# Mutating a helical minibinder against a SET domain protein

The site poses a problem of mixed chemistry: nonpolar side chains lie among charged groups and exposed backbone, so a binder must bury hydrocarbon without stranding polar atoms. The target is a SET domain-containing protein from Peronosporaceae, and the binder has 64 residues. All structures and binding effects described here are computed, and none has been measured.

Target sequence: MVEVSRNPERIRFPDIGATDMCKCAFDHFRDDCVNARTGYYCTAANCRRNGKCSNSLYECKDLELTVTAANGIGVKATAAVYAGAILGNYTGVLTTHDIEASDEQTCEYAMKLQQKSSRCKTVYIDATTCGGMTRMMNHSCKAACRFVELRNSANVVVVVVANRNIKEGEEVTVDYVDPWCDCHCGEPNCRG

Starting binder: QSYSDDEEEVEAFMEALKEGELSEEEAVKLANKLMRKFTNEEILNKLLEAIEEYMFKQYYFKKR

Backbone model:
Amino acid sequence: MVEVSRNPERIRFPDIGATDMCKCAFDHFRDDCVNARTGYYCTAANCRRNGKCSNSLYECKDLELTVTAANGIGVKATAAVYAGAILGNYTGVLTTHDIEASDEQTCEYAMKLQQKSSRCKTVYIDATTCGGMTRMMNHSCKAACRFVELRNSANVVVVVVANRNIKEGEEVTVDYVDPWCDCHCGEPNCRG
Amino acid sequence: QSYSDDEEEVEAFMEALKEGELSEEEAVKLANKLMRKFTNEEILNKLLEAIEEYMFKQYYFKKR
């Protein structure tokens, strides 16, 4: 199942097209995928693999919940994942509401997009009330994965990308600290 | 027939979570089983909502 964010405000983004066809030969791509290097995700329109490569949003059933010793419930990989692969889409509700001025609890499940709307408004993905599996991933300062904002045509997504190879059964963690995020979580190193 | 049985199984899980009848290990095992078993979007959304409520409690404690 390909997860997408809800868009009740009908937020629109500038259409930047899908780019040229990438030349990936295999379903793992870090080194040679021009789309990944330039901030695009792959679809049928720009991917030699017909949008079914490791730089695409097609459904991947390689995540499930797990119990962790340190943090309760987290997420683990159910198959090996190569460095640079997209593991999932960070989804929720798209909003232009200023989450930074609201309750700090909302900030813990919100992600500020780099791309502004077509009306030049700051946009957030707010995963407080809905979202996919990736919002259940635990934080680590030495995380296995990172969030990456990607584009294709008029769409903006935030995906989870592997920083290194991840073994089957290994907990998948992300670094939630975004140096450009005005977050009020109360952490000593928060860049609020 | 099996449609109504599927909803009953999901509702029983959600009730057990709400009442605190499941350990973390039990909750994770059953949630993963149900997520693999059901591909109906409505059922999957119910499961995610229930897990979110359970995880929110866990997340709250981790932050404190």

At the start, binder helix 2 lies along the target strand from E64 to V67. Binder V28 and M35 make nonpolar contacts, N32 hydrogen-bonds to the backbone of target L65, and R36 forms a salt bridge with target E64. Helix 3 meets target L65, I73, R135 and M136. Each step mutates the working design, the best so far, and is compared with it.

## Step 1: L44->M

L44->M, in binder helix 3, is predicted to be beneficial. The leucine has no persistent contact with the target, whereas the longer, more flexible methionine reaches target E3. The binder also repositions, and its I51 leaves target L65, so the gain may not come from the new contact alone. M44 is carried forward.

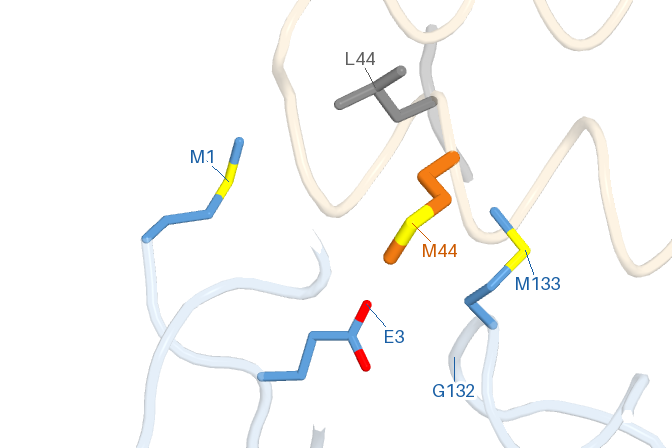
L44->M near target M1, E3, G132 and M133, with the old side chain gray, the new one orange and target residues blue. These views use one predicted model apiece and draw its polar contacts as dashes; only those that persist from model to model count as bonds in the text.

## Step 2: E49->I and E52->M

These two helix 3 mutations come out far ahead in the prediction. Binder E49 only grazes target T129 and R135, and E52, despite its initial salt bridge, now only skims T128 and R135. Afterwards, I49 rests against target T129, and M52 against Y109, R135 and M136. Nonpolar side chains plausibly suit this patch better than poorly paired carboxylates, which are costly to desolvate.

The binder moves again: its N45 gains hydrogen bonds to target R135 and the T129 backbone, plus contact with C130, while its M44 leaves target E3. Neither mutation can be credited separately, and both join the working design.

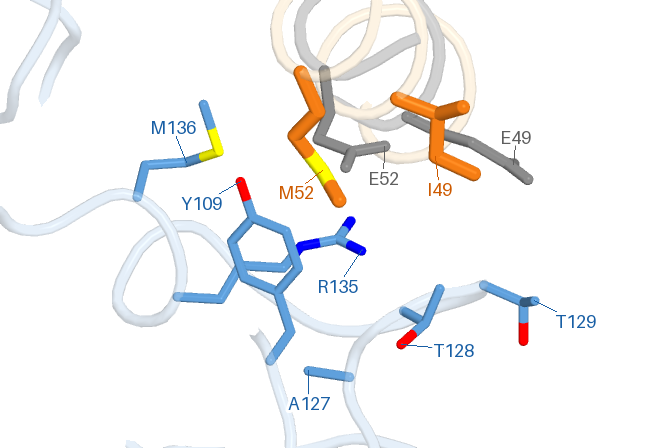
E49->I and E52->M with target Y109, T128, T129, R135 and M136.

## Step 3: V28->Q

In helix 2, V28->Q is predicted to be strongly deleterious. Glutamine touches the same target residues as valine (L65, T66, V67 and I73), so the contacts alone do not explain the loss. A longer side chain with a polar amide may fit this largely nonpolar spot poorly. V28 stays.

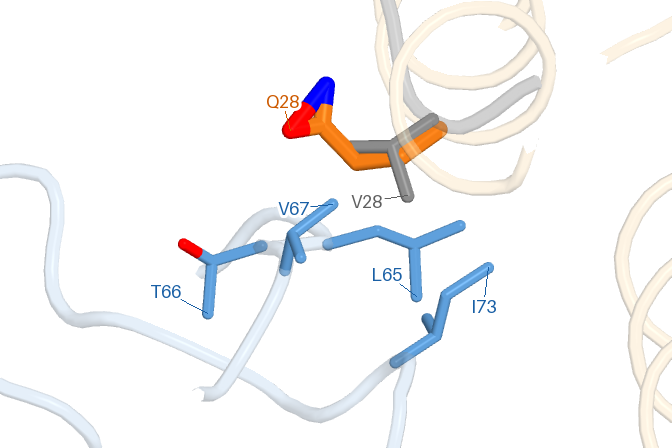
V28->Q with target L65, T66, V67 and I73.

## Step 4: E25->M

The prediction for E25->M, also in helix 2, is neutral. Both side chains lie against target V67, and exchanging the charge for a thioether brings no evident advantage. The working design keeps E25.

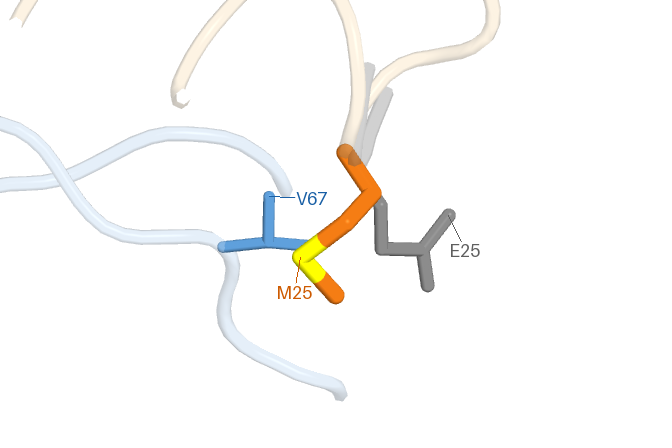
E25->M beside target V67.

## Step 5: L48->V

L48->V falls far behind in the prediction. From helix 3, the leucine spans target L65, M133, R135 and M136, while valine retains only R135 and M136. The shorter side chain probably leaves a gap where leucine bridges the target's strand and helix. L48 is retained.

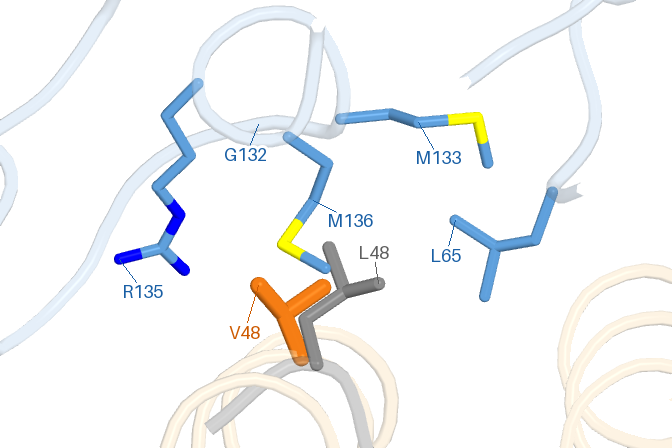
L48->V with target L65, M133, R135 and M136.

## Step 6: L48->F and I51->Y

Placing both aromatics in helix 3 is predicted to be highly deleterious. F48 loses target L65 and M133, as valine did, and Y51 keeps L65 and M136 but gives up I73. As the binder resettles, its M52 leaves target R135 and its Y54 leaves target I73. The rings may be too bulky, although their effects cannot be separated. Neither is adopted.

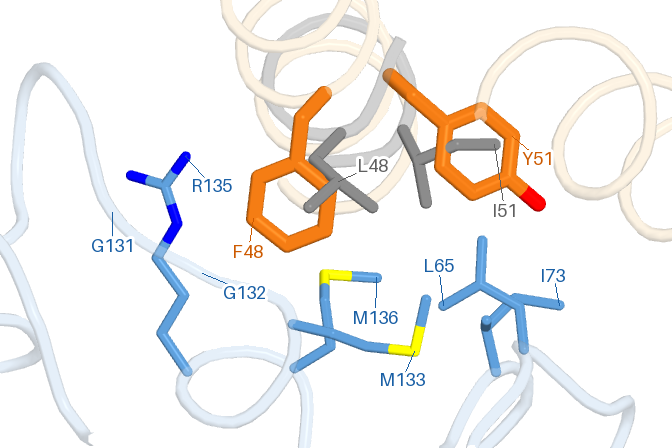
L48->F and I51->Y with target L65, I73, M133, R135 and M136.

## Step 7: E25->Y

E25->Y comes out about level in the prediction. Tyrosine only brushes target V67, which glutamate contacts, while binder K62 gains a hydrogen bond to the backbone of target N71. These changes bring no net benefit, and E25 remains.

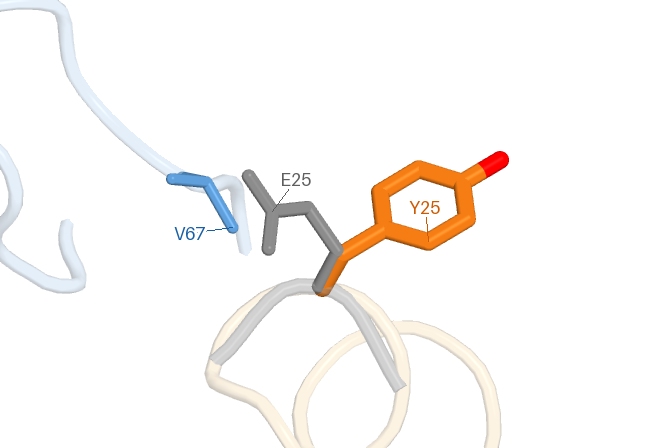
E25->Y beside target V67.

## Step 8: M52->F

A strongly deleterious effect is predicted for M52->F. Phenylalanine still meets target Y109, R135 and M136, but the binder is displaced. Its N45 loses the hydrogen bonds to target T129 and R135, and its L48 leaves R135, while its F56 gains target M136. A rigid ring apparently cannot adapt to this surface as methionine does. M52 stays.

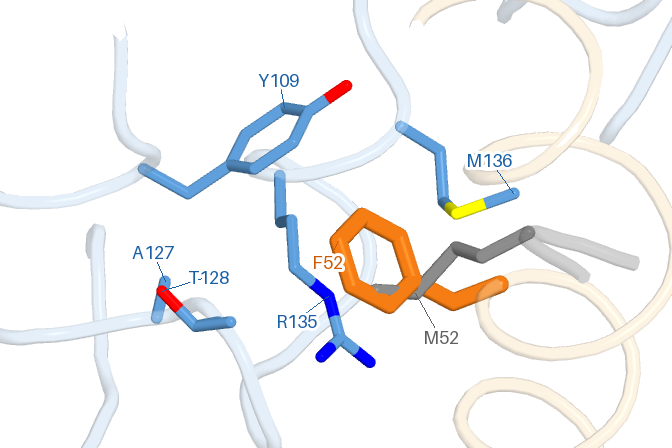
M52->F with target Y109, T128, R135 and M136.

## Step 9: V28->L

V28->L comes out far behind in the prediction. Leucine keeps target L65, T66 and V67 but loses I73. In addition, binder L48 and I51 both lose target M136, and I51 loses I73. Since polar glutamine and nonpolar leucine both fare badly, the likely constraint is size and shape, with a longer side chain disturbing the fit. V28 is kept.

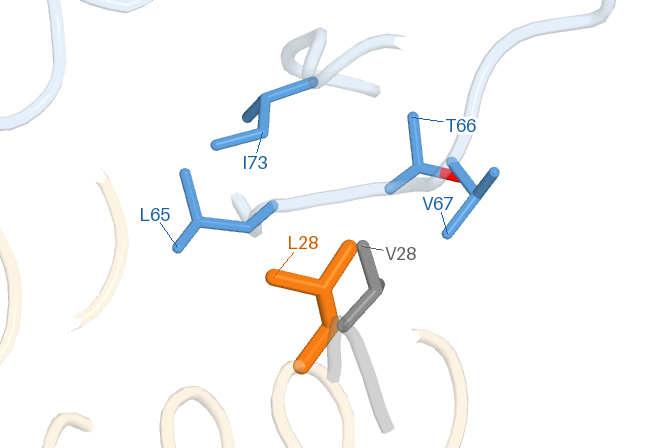
V28->L with target L65, T66, V67 and I73.

## Step 10: E41->H

E41->H, early in helix 3, comes out ahead in the prediction. The binder's glutamate sits close to the like charge of target E3. Histidine instead rests against E3 and hydrogen-bonds to the backbone of target M1. Relief of repulsion and the new bond may both contribute. H41 enters the working design.

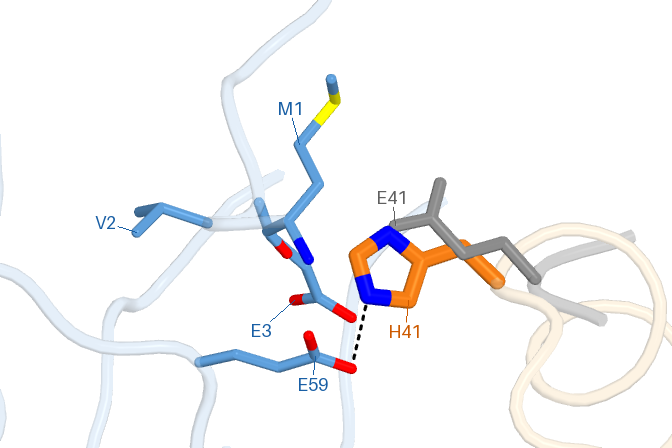
E41->H with target M1, V2, E3 and E59.

## Step 11: E15->R and I43->M

Together, E15->R in helix 1 and I43->M in helix 3 are predicted to be neutral. Neither position engages the target consistently before or after, which probably explains why even a charge reversal makes little difference. Both are set aside.

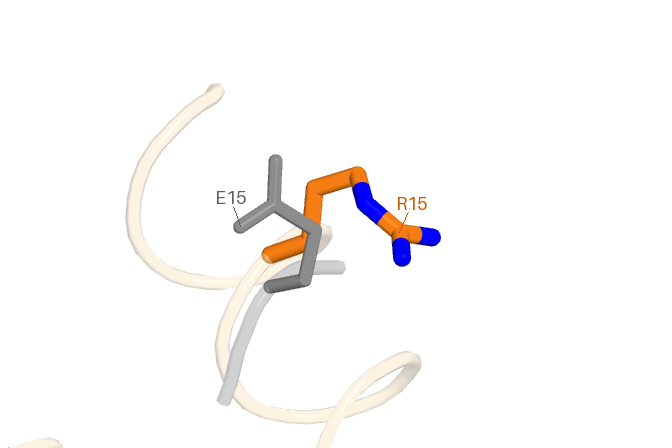
E15->R, with no target residue near enough to draw.

## Step 12: Y60->A

Y60->A leaves the prediction essentially unchanged. Near the end of helix 3, neither tyrosine nor alanine holds a contact with the target, so the ring appears to add little to the modelled interface. The working design retains Y60.

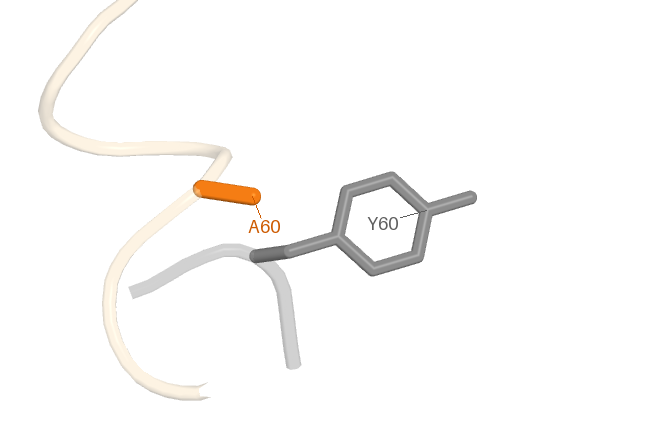
Y60->A, with no target residue within drawing range.

## Step 13: F56->W

F56->W, in helix 3, is predicted to be neutral. Phenylalanine lies against target Q105, and the larger indole extends to E108 as well. Covering more of this polar surface seems to earn little, and F56 stays.

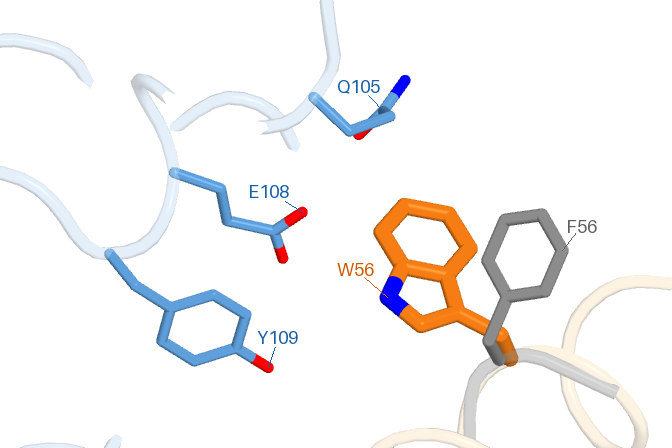
F56->W with target Q105, E108 and Y109.

## Step 14: M35->L and K63->H

This pair comes out roughly even with the working design in the prediction. In helix 2, M35 touches target L65 and M133, while leucine reaches only L65. Position 63, at the end of helix 3, has no lasting target contact with either residue. The M133 contact from position 35 seems dispensable in this combination. Neither mutation is carried forward.

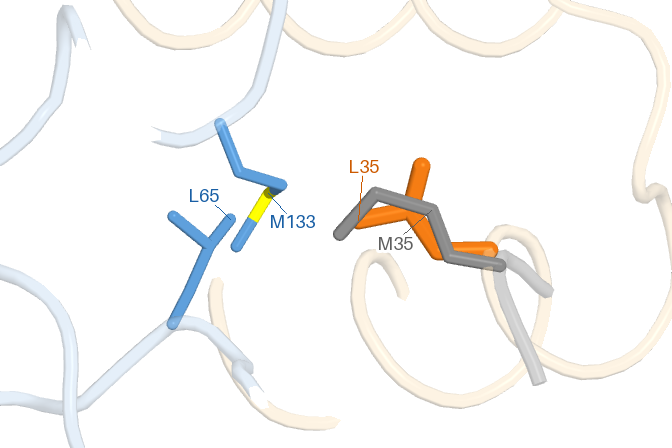
M35->L with target L65 and M133.

## Step 15: E25->L

For E25->L, the predicted effect is neutral. Glutamate only grazes target V67 in the current working design, and leucine makes fuller contact. With methionine and tyrosine also neutral, this position appears peripheral and tolerant. E25 remains.

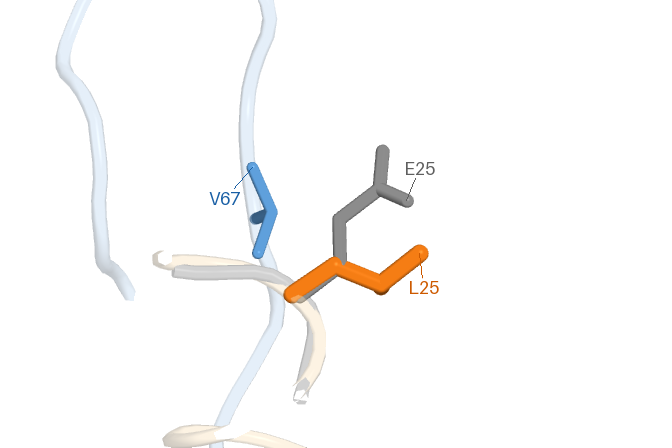
E25->L beside target V67.

## Step 16: R36->V and N45->S

The combination is predicted to be severely deleterious. In helix 2, V36 forfeits the arginine's salt bridge with target E64. In helix 3, S45 keeps the contact with target C130 and the hydrogen bond to the G131 backbone, but loses the asparagine's bonds to R135 and the T129 backbone.

Binder L48 and M52 also leave target R135, although I49 gains C130 and R135, and M55 gains G72. The lost polar interactions are a likely cause, but the blame cannot be divided between the mutations. R36 and N45 are kept.

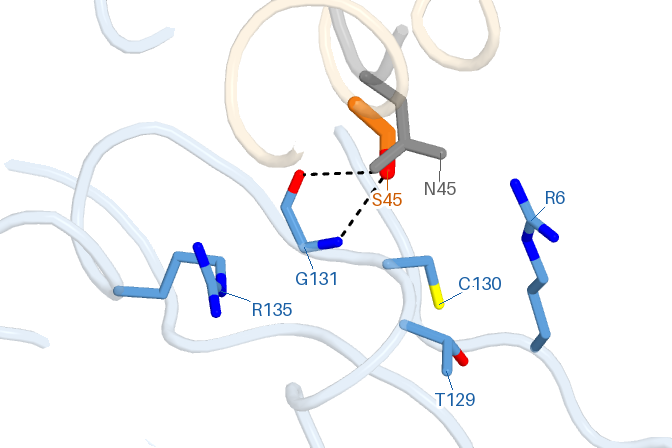
N45->S with target T129, C130, G131 and R135.

## The final design

The best design overall is the one reached in step 10, carrying E41->H, L44->M, E49->I and E52->M. It comes out far ahead of the starting binder in the prediction, and its interface is modelled with confidence.

Final binder: QSYSDDEEEVEAFMEALKEGELSEEEAVKLANKLMRKFTNHEIMNKLLIAIMEYMFKQYYFKKR

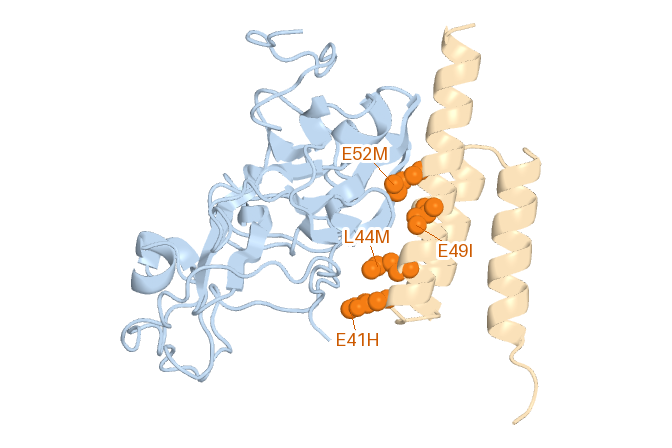
The final complex, with the target pale blue, the binder pale orange and side chains that differ from the start as orange spheres.

## What this target wants from a binder

The predictions favor closely fitted aliphatic side chains at the center of the interface. Binder V28 suits the small space by target L65, V67 and I73, and L48 bridges target L65, M133 and M136, with I51 alongside. Flexible M52, introduced together with I49, suits the patch around target Y109, T129 and R135.

Around this core, the predictions favor polar residues with defined partners: binder N45 at the target's T129 to G131 loop and R135, R36 opposite target E64, and H41 by target M1 and E3. Binder N32 also bonds to the target backbone, though it is never varied. Binder positions 15, 25, 43, 56, 60 and 63 appear tolerant of the changes tried.

The predictions argue against longer side chains at binder position 28, a shorter one at 48, and aromatic rings at 52 or at 48 and 51 together. They also disfavor a carboxylate beside target E3, and giving up the polar interactions of binder R36 and N45 together.